Client: My target is Immunity protein 26 from Thermomonosporaceae, possibly just one domain of it. How does my 93-residue minibinder sit on it?

Target: MPNMEILKPSRRKLREGDVFAFRVPRAGEHFMFGRVIRVDMPMGDSPMPGDNLVYLYGHRSKEKVPELGALTVDDLLVPPKFINRQPWLKGFFENVVHAPLEDSDVLARHCFRKPLKEVYVNDRGDVLAERIEPCGFFALDSYLTLDDAISEALGVAPASD

Starting design: MSKLEALKIVLKKANNKEFLRKLAKNDPEMAKIVEKFINGRKSGLYQILLLLLEAIGFTGEEAKKAKEIIYKAAQEGKPPLEALKKVIEVIKK

Consultant: Every structure and outcome here is computed rather than measured. The binder's Leu23, Asp27, Met30 and Leu51 gather around the target's Pro115 and Leu116 loop, with Asp27 also forming a salt bridge to Arg113. The binder's Lys32, Lys36 and Arg41 face an acidic patch made of the target's Asp148, Glu152 and Asp161. On helix 5, the binder's Tyr71 rests against the target's Met48 and Pro49.

Client: What happens with Asp27 to Ile, in a loop, and Tyr71 to Gln?

Consultant: Predicted binding is far weaker, and no reliable pose emerges. Isoleucine cannot pair with the target's Arg113, and glutamine offers Met48 and Pro49 no ring. Either loss could be responsible.

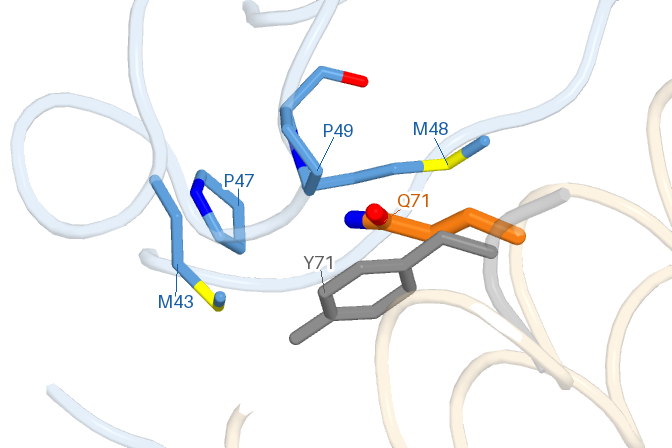
Tyr71 to Gln, overlaid on the earlier pose near the target's Met48 and Pro49, with the old side chain gray, the new one orange and target residues blue. Dashes in these pictures mark polar contacts in a single prediction; the text follows the consensus of the predictions, so the two can differ.

Client: And Arg41 to Ser, in the loop before helix 4?

Consultant: It ranks better and becomes the current lead. Serine gives up the salt bridges to the target's Asp148 and Asp161 and only grazes Leu144. The pose shifts, and the binder's Glu29 pairs with the target's Arg113, which may compensate.

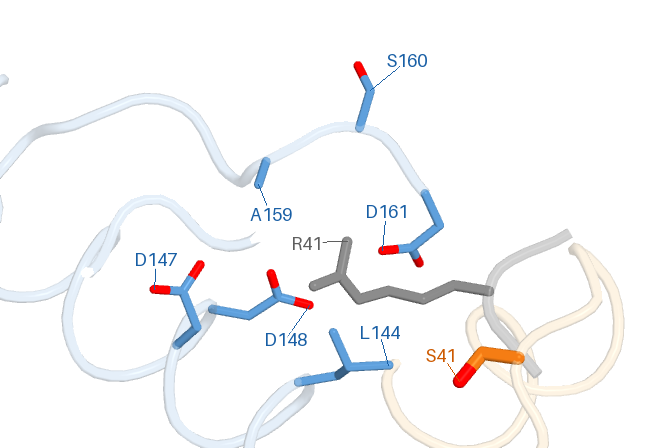
Arg41 to Ser beside the target's Leu144, Asp148 and Asp161.

Client: What about Gln47 to Ile on helix 4, with Ala74 to Asn on helix 5?

Consultant: This variant is a poorer predicted binder. Gln47 lay against the target's Ala139 and Leu140, while isoleucine keeps only Ala139. Position 74 trades a faint touch on the target's Met48 for faint ones on Asn84 and Leu140. The two effects cannot be separated.

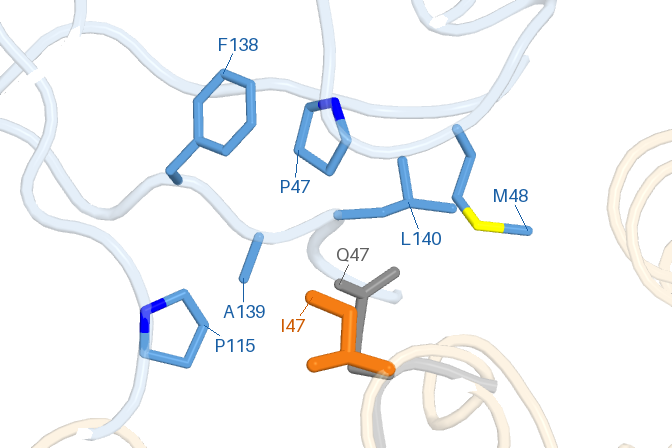
Gln47 to Ile near the target's Ala139 and Leu140.

Client: Suppose Ser41 goes back to Arg, with Tyr46 to Phe on helix 4 and Ala74 to Asn?

Consultant: That ranks far better, and all three changes enter the current lead. Arg41 again bridges to the target's Asp148 and Asp161. The pose shifts, bringing the binder's Leu51 onto the target's Pro115 and Tyr71 onto its Leu140. Phe46 and Asn74 make no steady contact, yet they alone distinguish this design from the lower-ranked start, so the contacts leave the gain partly unexplained.

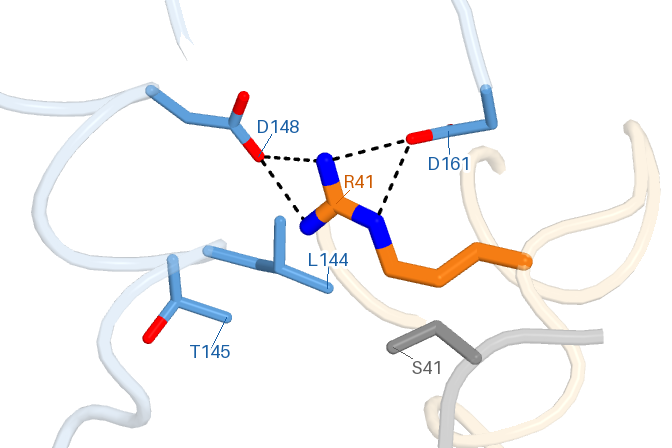
Ser41 to Arg with the target's Leu144, Asp148 and Asp161.

Client: How about Leu50 to Val on helix 4 and Lys67 to Arg on helix 5?

Consultant: The pair is predicted to bind much worse. Lys67 hydrogen-bonded to the backbone of the target's Pro47 and lay against Met48, which Leu50 also brushed. Neither replacement holds a steady contact, so preserving the charge at 67 does not preserve the fit here.

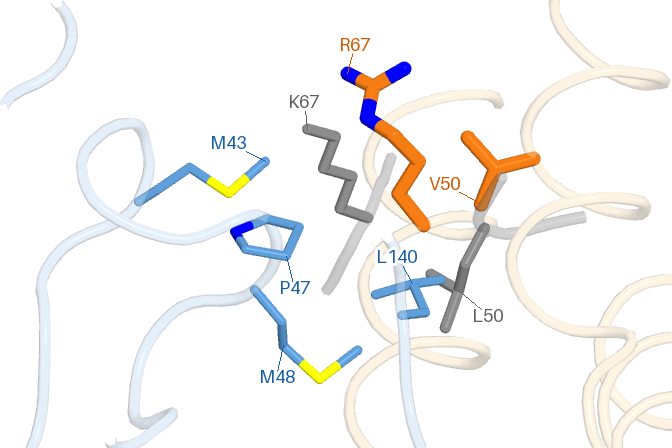
Lys67 to Arg and Leu50 to Val near the target's Pro47 and Met48.

Client: And Arg41 to Ile, Ala55 to Glu on helix 4, and Gly57 to Tyr in the following loop?

Consultant: Predicted binding is much weaker, with no dependable pose. Isoleucine cannot make Arg41's salt bridges, and glutamate may crowd the target's Pro115 and Leu116, where Ala55 nestled. Gly57 had no steady contact, but tyrosine could strain its loop.

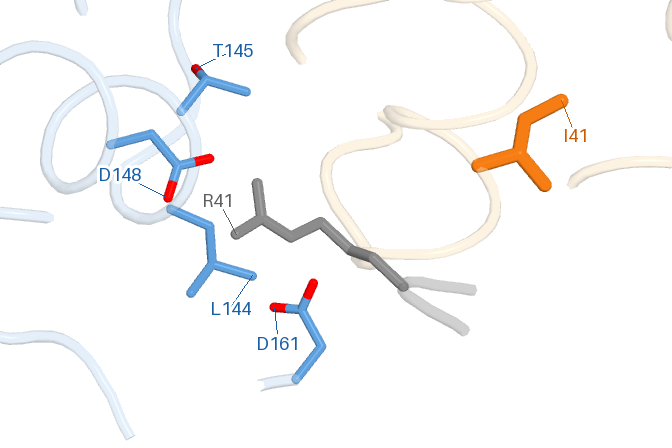
Arg41 to Ile, overlaid on the earlier pose near the target's Asp148 and Asp161.

Client: What of Glu29 to Ala on helix 3, with Leu52 to Asp on helix 4?

Consultant: It ranks far worse and adopts a different pose. Glu29 leaned on the target's Phe137 and Leu52 grazed Leu116, and both contacts disappear. A charge replacing leucine might also unsettle the binder's fold.

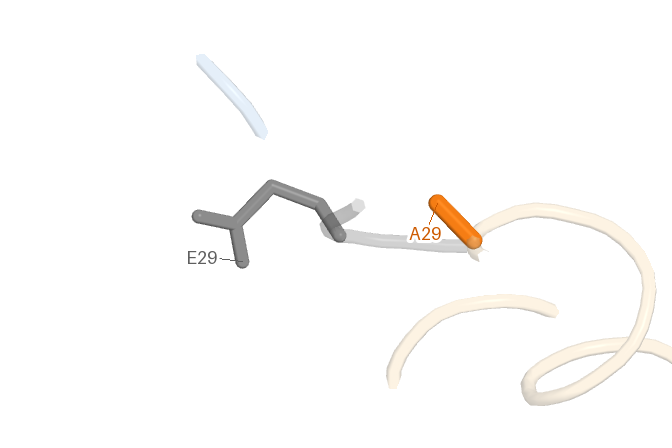
Glu29 to Ala, with the old binder overlaid on the new pose and no target residue near enough to draw.

Client: Take Arg41 to Ala, Glu54 to Leu on helix 4, and Lys67 to Gln.

Consultant: Together they make a much poorer predicted binder. Ala41 still touches the target's Asp161 but forms no salt bridge. Leu54 loses glutamate's pairing with the target's Lys114 and its packing on Pro115 and Phe138, while Gln67 lacks the hydrogen bond to Pro47. The losses are too widespread to single out one change.

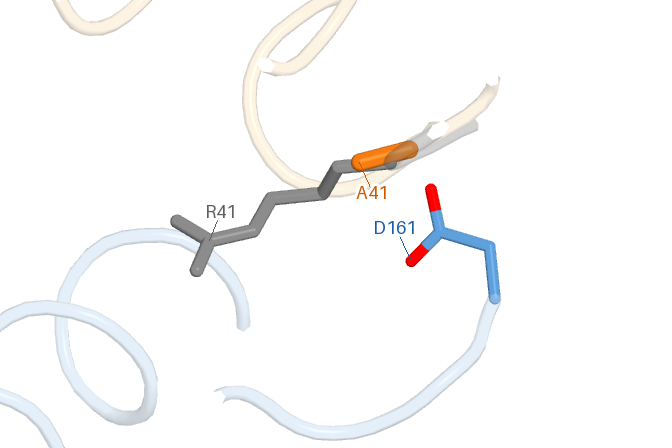
Arg41 to Ala near the target's Asp161, with the old binder overlaid on the new pose.

Client: And Arg41 to Val with Lys67 to Arg?

Consultant: This also ranks far worse, and its pose is uncertain. Valine cannot pair with the target's aspartates, and arginine may not reproduce lysine's fit at Pro47 and Met48. Both variants carrying Arg67 fare badly, though neither tests it alone.

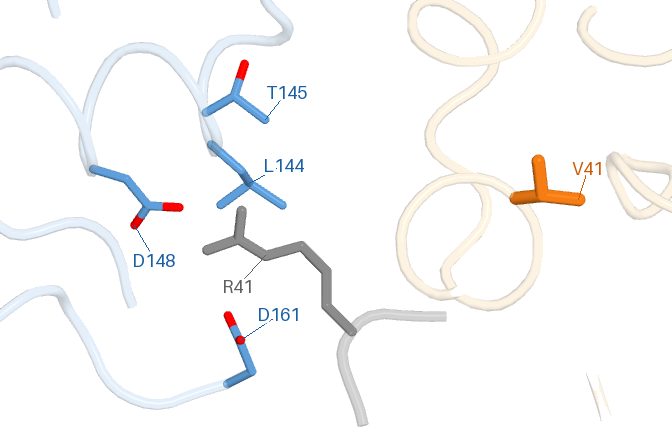
Arg41 to Val, overlaid on the earlier pose by the target's Leu144, Asp148 and Asp161.

Client: What do Lys36 to Arg on helix 3 and Gln75 to Asn on helix 5 do?

Consultant: Predicted binding is stronger, and both join the current lead. Lys36 bridged to the target's Asp148 and Asp161, whereas arginine lies along Asp148 and pairs with Glu152. Gln75 had no steady partner, but the shorter Asn75 hydrogen-bonds to the target's Asn84 and, through backbone, to Gln86. The binder's Gly77 gains a backbone bond to the target's Lys90. Either change, or both, may drive the gain.

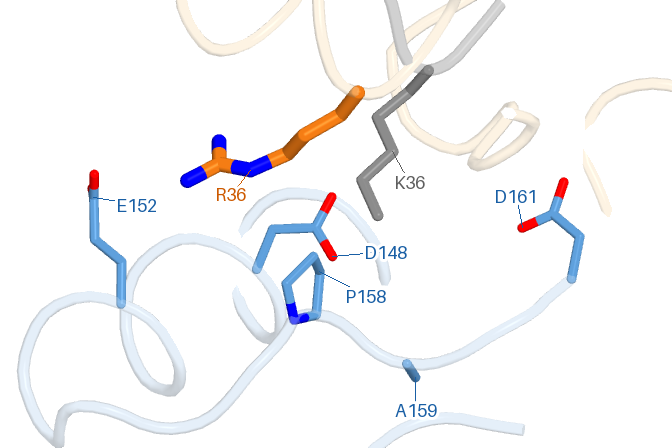
Lys36 to Arg among the target's Asp148, Glu152 and Asp161.

Client: How do Gln47 to Lys and Asn74 to Lys compare?

Consultant: That variant is predicted to bind far worse, and it has no trustworthy pose. In the current lead, Gln47 hydrogen-bonds to the backbone of the target's Leu140, while Asn74 rests on Leu140 and bonds to the backbone of Asp141. Long, charged lysines may suit these close contacts less well than neutral amides.

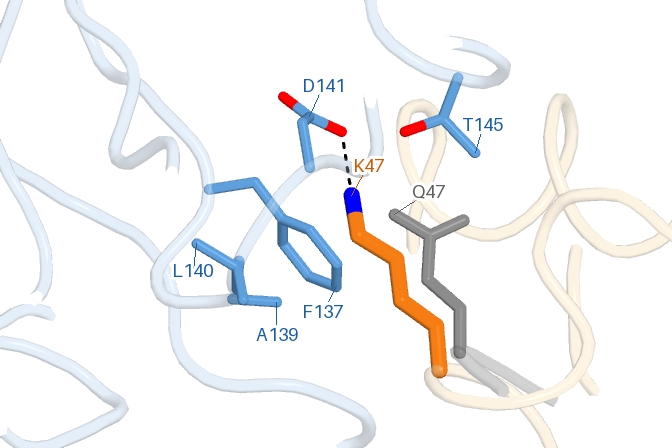
Gln47 to Lys near the target's Leu140 and Asp141.

Client: What about Asp27 to Gly, with Lys32 to Glu on helix 3?

Consultant: It ranks much worse. Glycine only brushes the target's Arg113, losing the salt bridge and the hold on Leu116. Glu32 sets a negative charge beside the target's Glu152, where lysine formed a salt bridge. Both changes plausibly hurt.

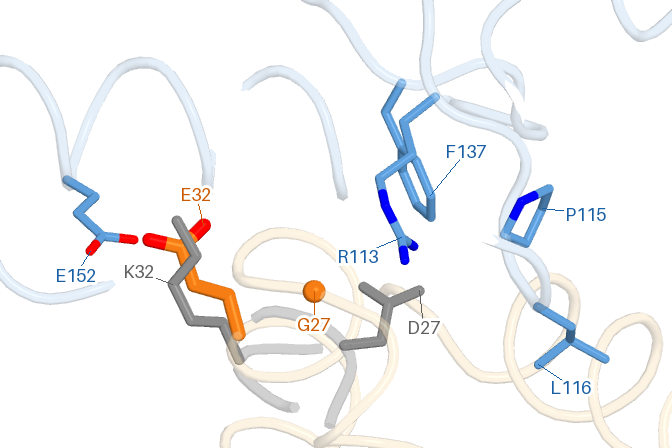
Asp27 to Gly and Lys32 to Glu with the target's Arg113, Leu116 and Glu152.

Client: And Asn74 to Gln by itself?

Consultant: Predicted binding is far weaker. Glutamine leaves the target's Leu140 and Asp141 for Ser142, and the binder's Leu50 and Tyr71 lose packing too. The amide is the same, so the extra length probably spoils the fit.

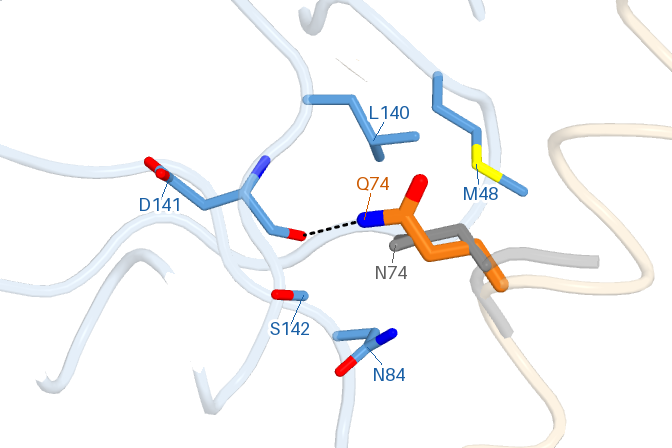
Asn74 to Gln beside the target's Leu140, Asp141 and Ser142.

Client: What about Asp27 to Glu alone?

Consultant: The result is a far poorer predicted binder, without a reliable pose. Aspartate pairs with the target's Arg113 while hydrogen-bonding to the backbone of Leu116. Glutamate keeps the charge, which suggests this arrangement also depends on reach.

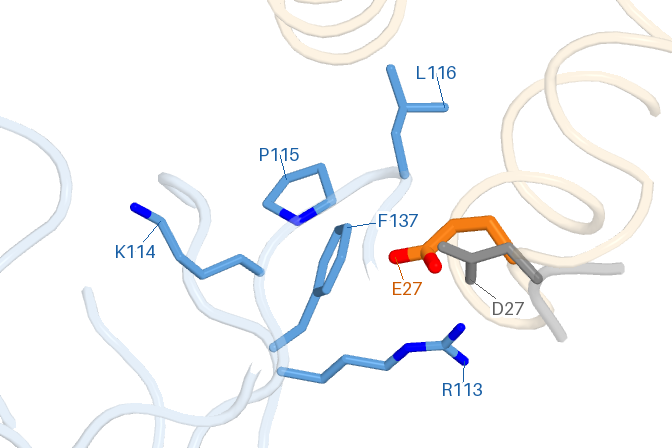
Asp27 to Glu near the target's Arg113 and Leu116.

Client: And Leu23 to Ile, on helix 2?

Consultant: Predicted binding is essentially unchanged, so the current lead stays. Leucine packs against the target's Leu116, while isoleucine only skims it. That contact apparently has some slack.

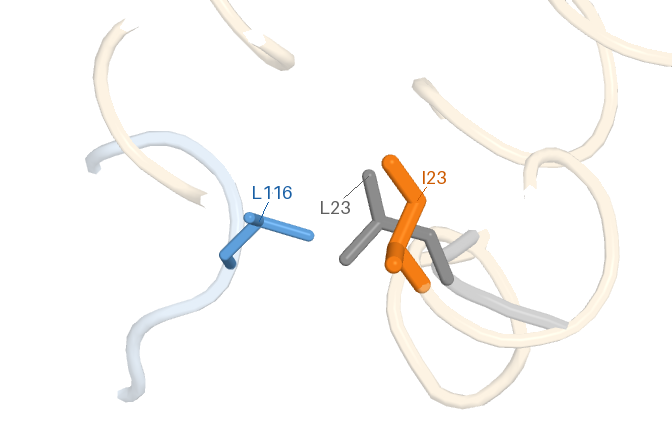
Leu23 to Ile next to the target's Leu116.

Client: How about Arg41 to Gln, with Leu51 to Tyr on helix 4?

Consultant: It ranks about the same and is not carried forward. Gln41 loses the salt bridges but hydrogen-bonds to the target's Asp148 and keeps the bond to the backbone of Ala159. Tyr51 covers the target's Leu116 as leucine did. Both seem to be workable substitutes, unless their effects cancel.

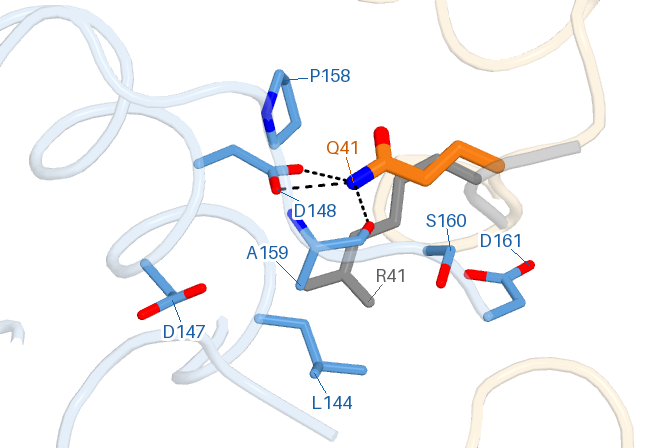
Arg41 to Gln with the target's Asp148, Ala159 and Asp161.

Client: Consider Lys32 to Tyr, Gln47 to Ser and Leu51 to Glu.

Consultant: The combination is predicted to bind much worse, and no convincing pose appears. Tyrosine cannot form the salt bridge to the target's Glu152, serine may fall short of Leu140, and glutamate brings a charge to the nonpolar Leu116. Any of these could contribute.

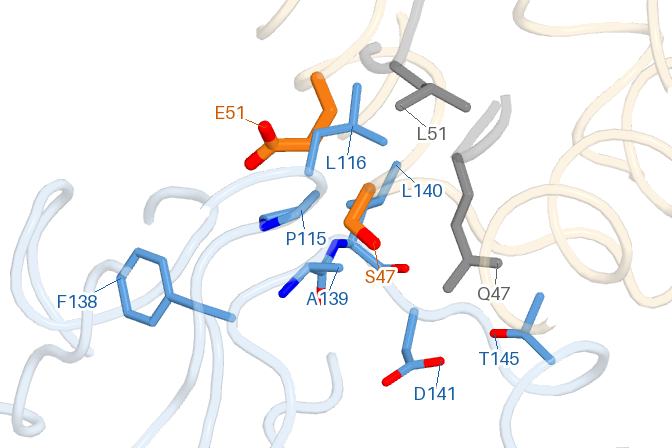
Gln47 to Ser and Leu51 to Glu, overlaid on the earlier pose near the target's Leu116 and Leu140.

Client: And Asn74 to Val?

Consultant: It ranks far worse. Valine's side chain cannot hydrogen-bond to the target's Asp141, and it leaves Leu140, only grazing Asn84 and Gln86. Nearby binder residues rearrange their packing, evidently without making up the loss. Alongside the glutamine result, this suggests the site needs both asparagine's polarity and its length.

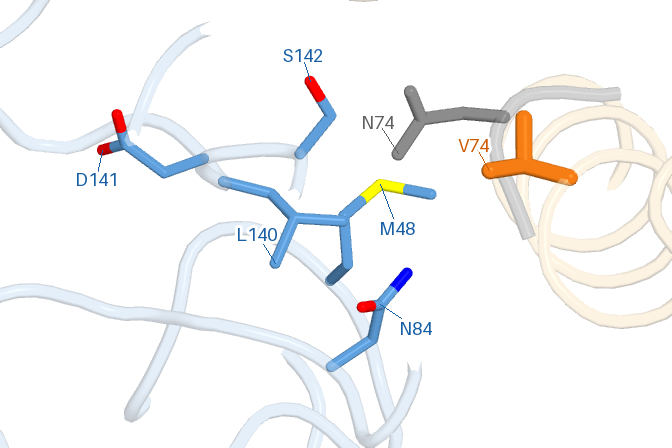
Asn74 to Val near the target's Asn84, Leu140 and Asp141.

Client: Which design comes out best overall?

Consultant: The one carrying Lys36 to Arg, Tyr46 to Phe, Ala74 to Asn and Gln75 to Asn, with Arg41 restored. It ranks far better than the start, and its interface is predicted with confidence.

Final design: MSKLEALKIVLKKANNKEFLRKLAKNDPEMAKIVERFINGRKSGLFQILLLLLEAIGFTGEEAKKAKEIIYKANNEGKPPLEALKKVIEVIKK

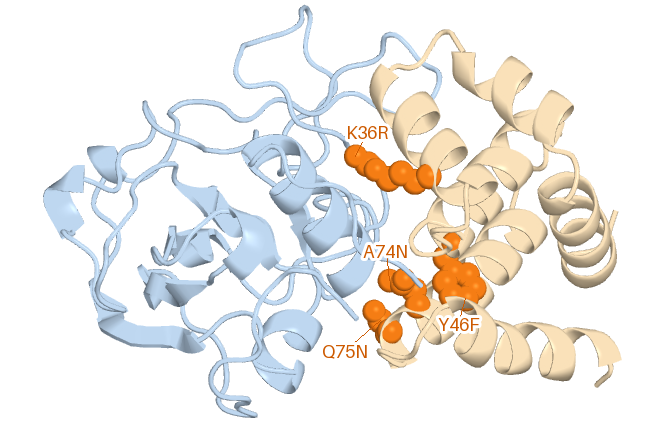
The whole final complex, with the target pale blue, the binder pale orange and side chains that differ from the start as orange spheres.

Client: So what does this target want from a binder?

Consultant: The predictions favor short, precisely placed polar side chains: binder Asp27 against the target's Arg113 and Leu116, and Asn74 against its Leu140 and Asp141. These have the clearest support from single changes.

With less certainty, they favor positive Lys32 and Arg36 facing the target's Glu152, and arginine or glutamine at binder position 41 near its Asp148, although serine did well there in a shifted pose. They also support keeping the binder's Gln47, Glu54, Lys67 and Asn75 for polar contacts, Tyr71 over the target's Met48 and Pro49, and uncharged packing residues at 23 and 51 against its Leu116.

They argue against lengthening binder residues 27 or 74 or making them nonpolar, and, more tentatively, against acidic side chains next to the target's Glu152 or Leu116, apart from the well-placed Asp27.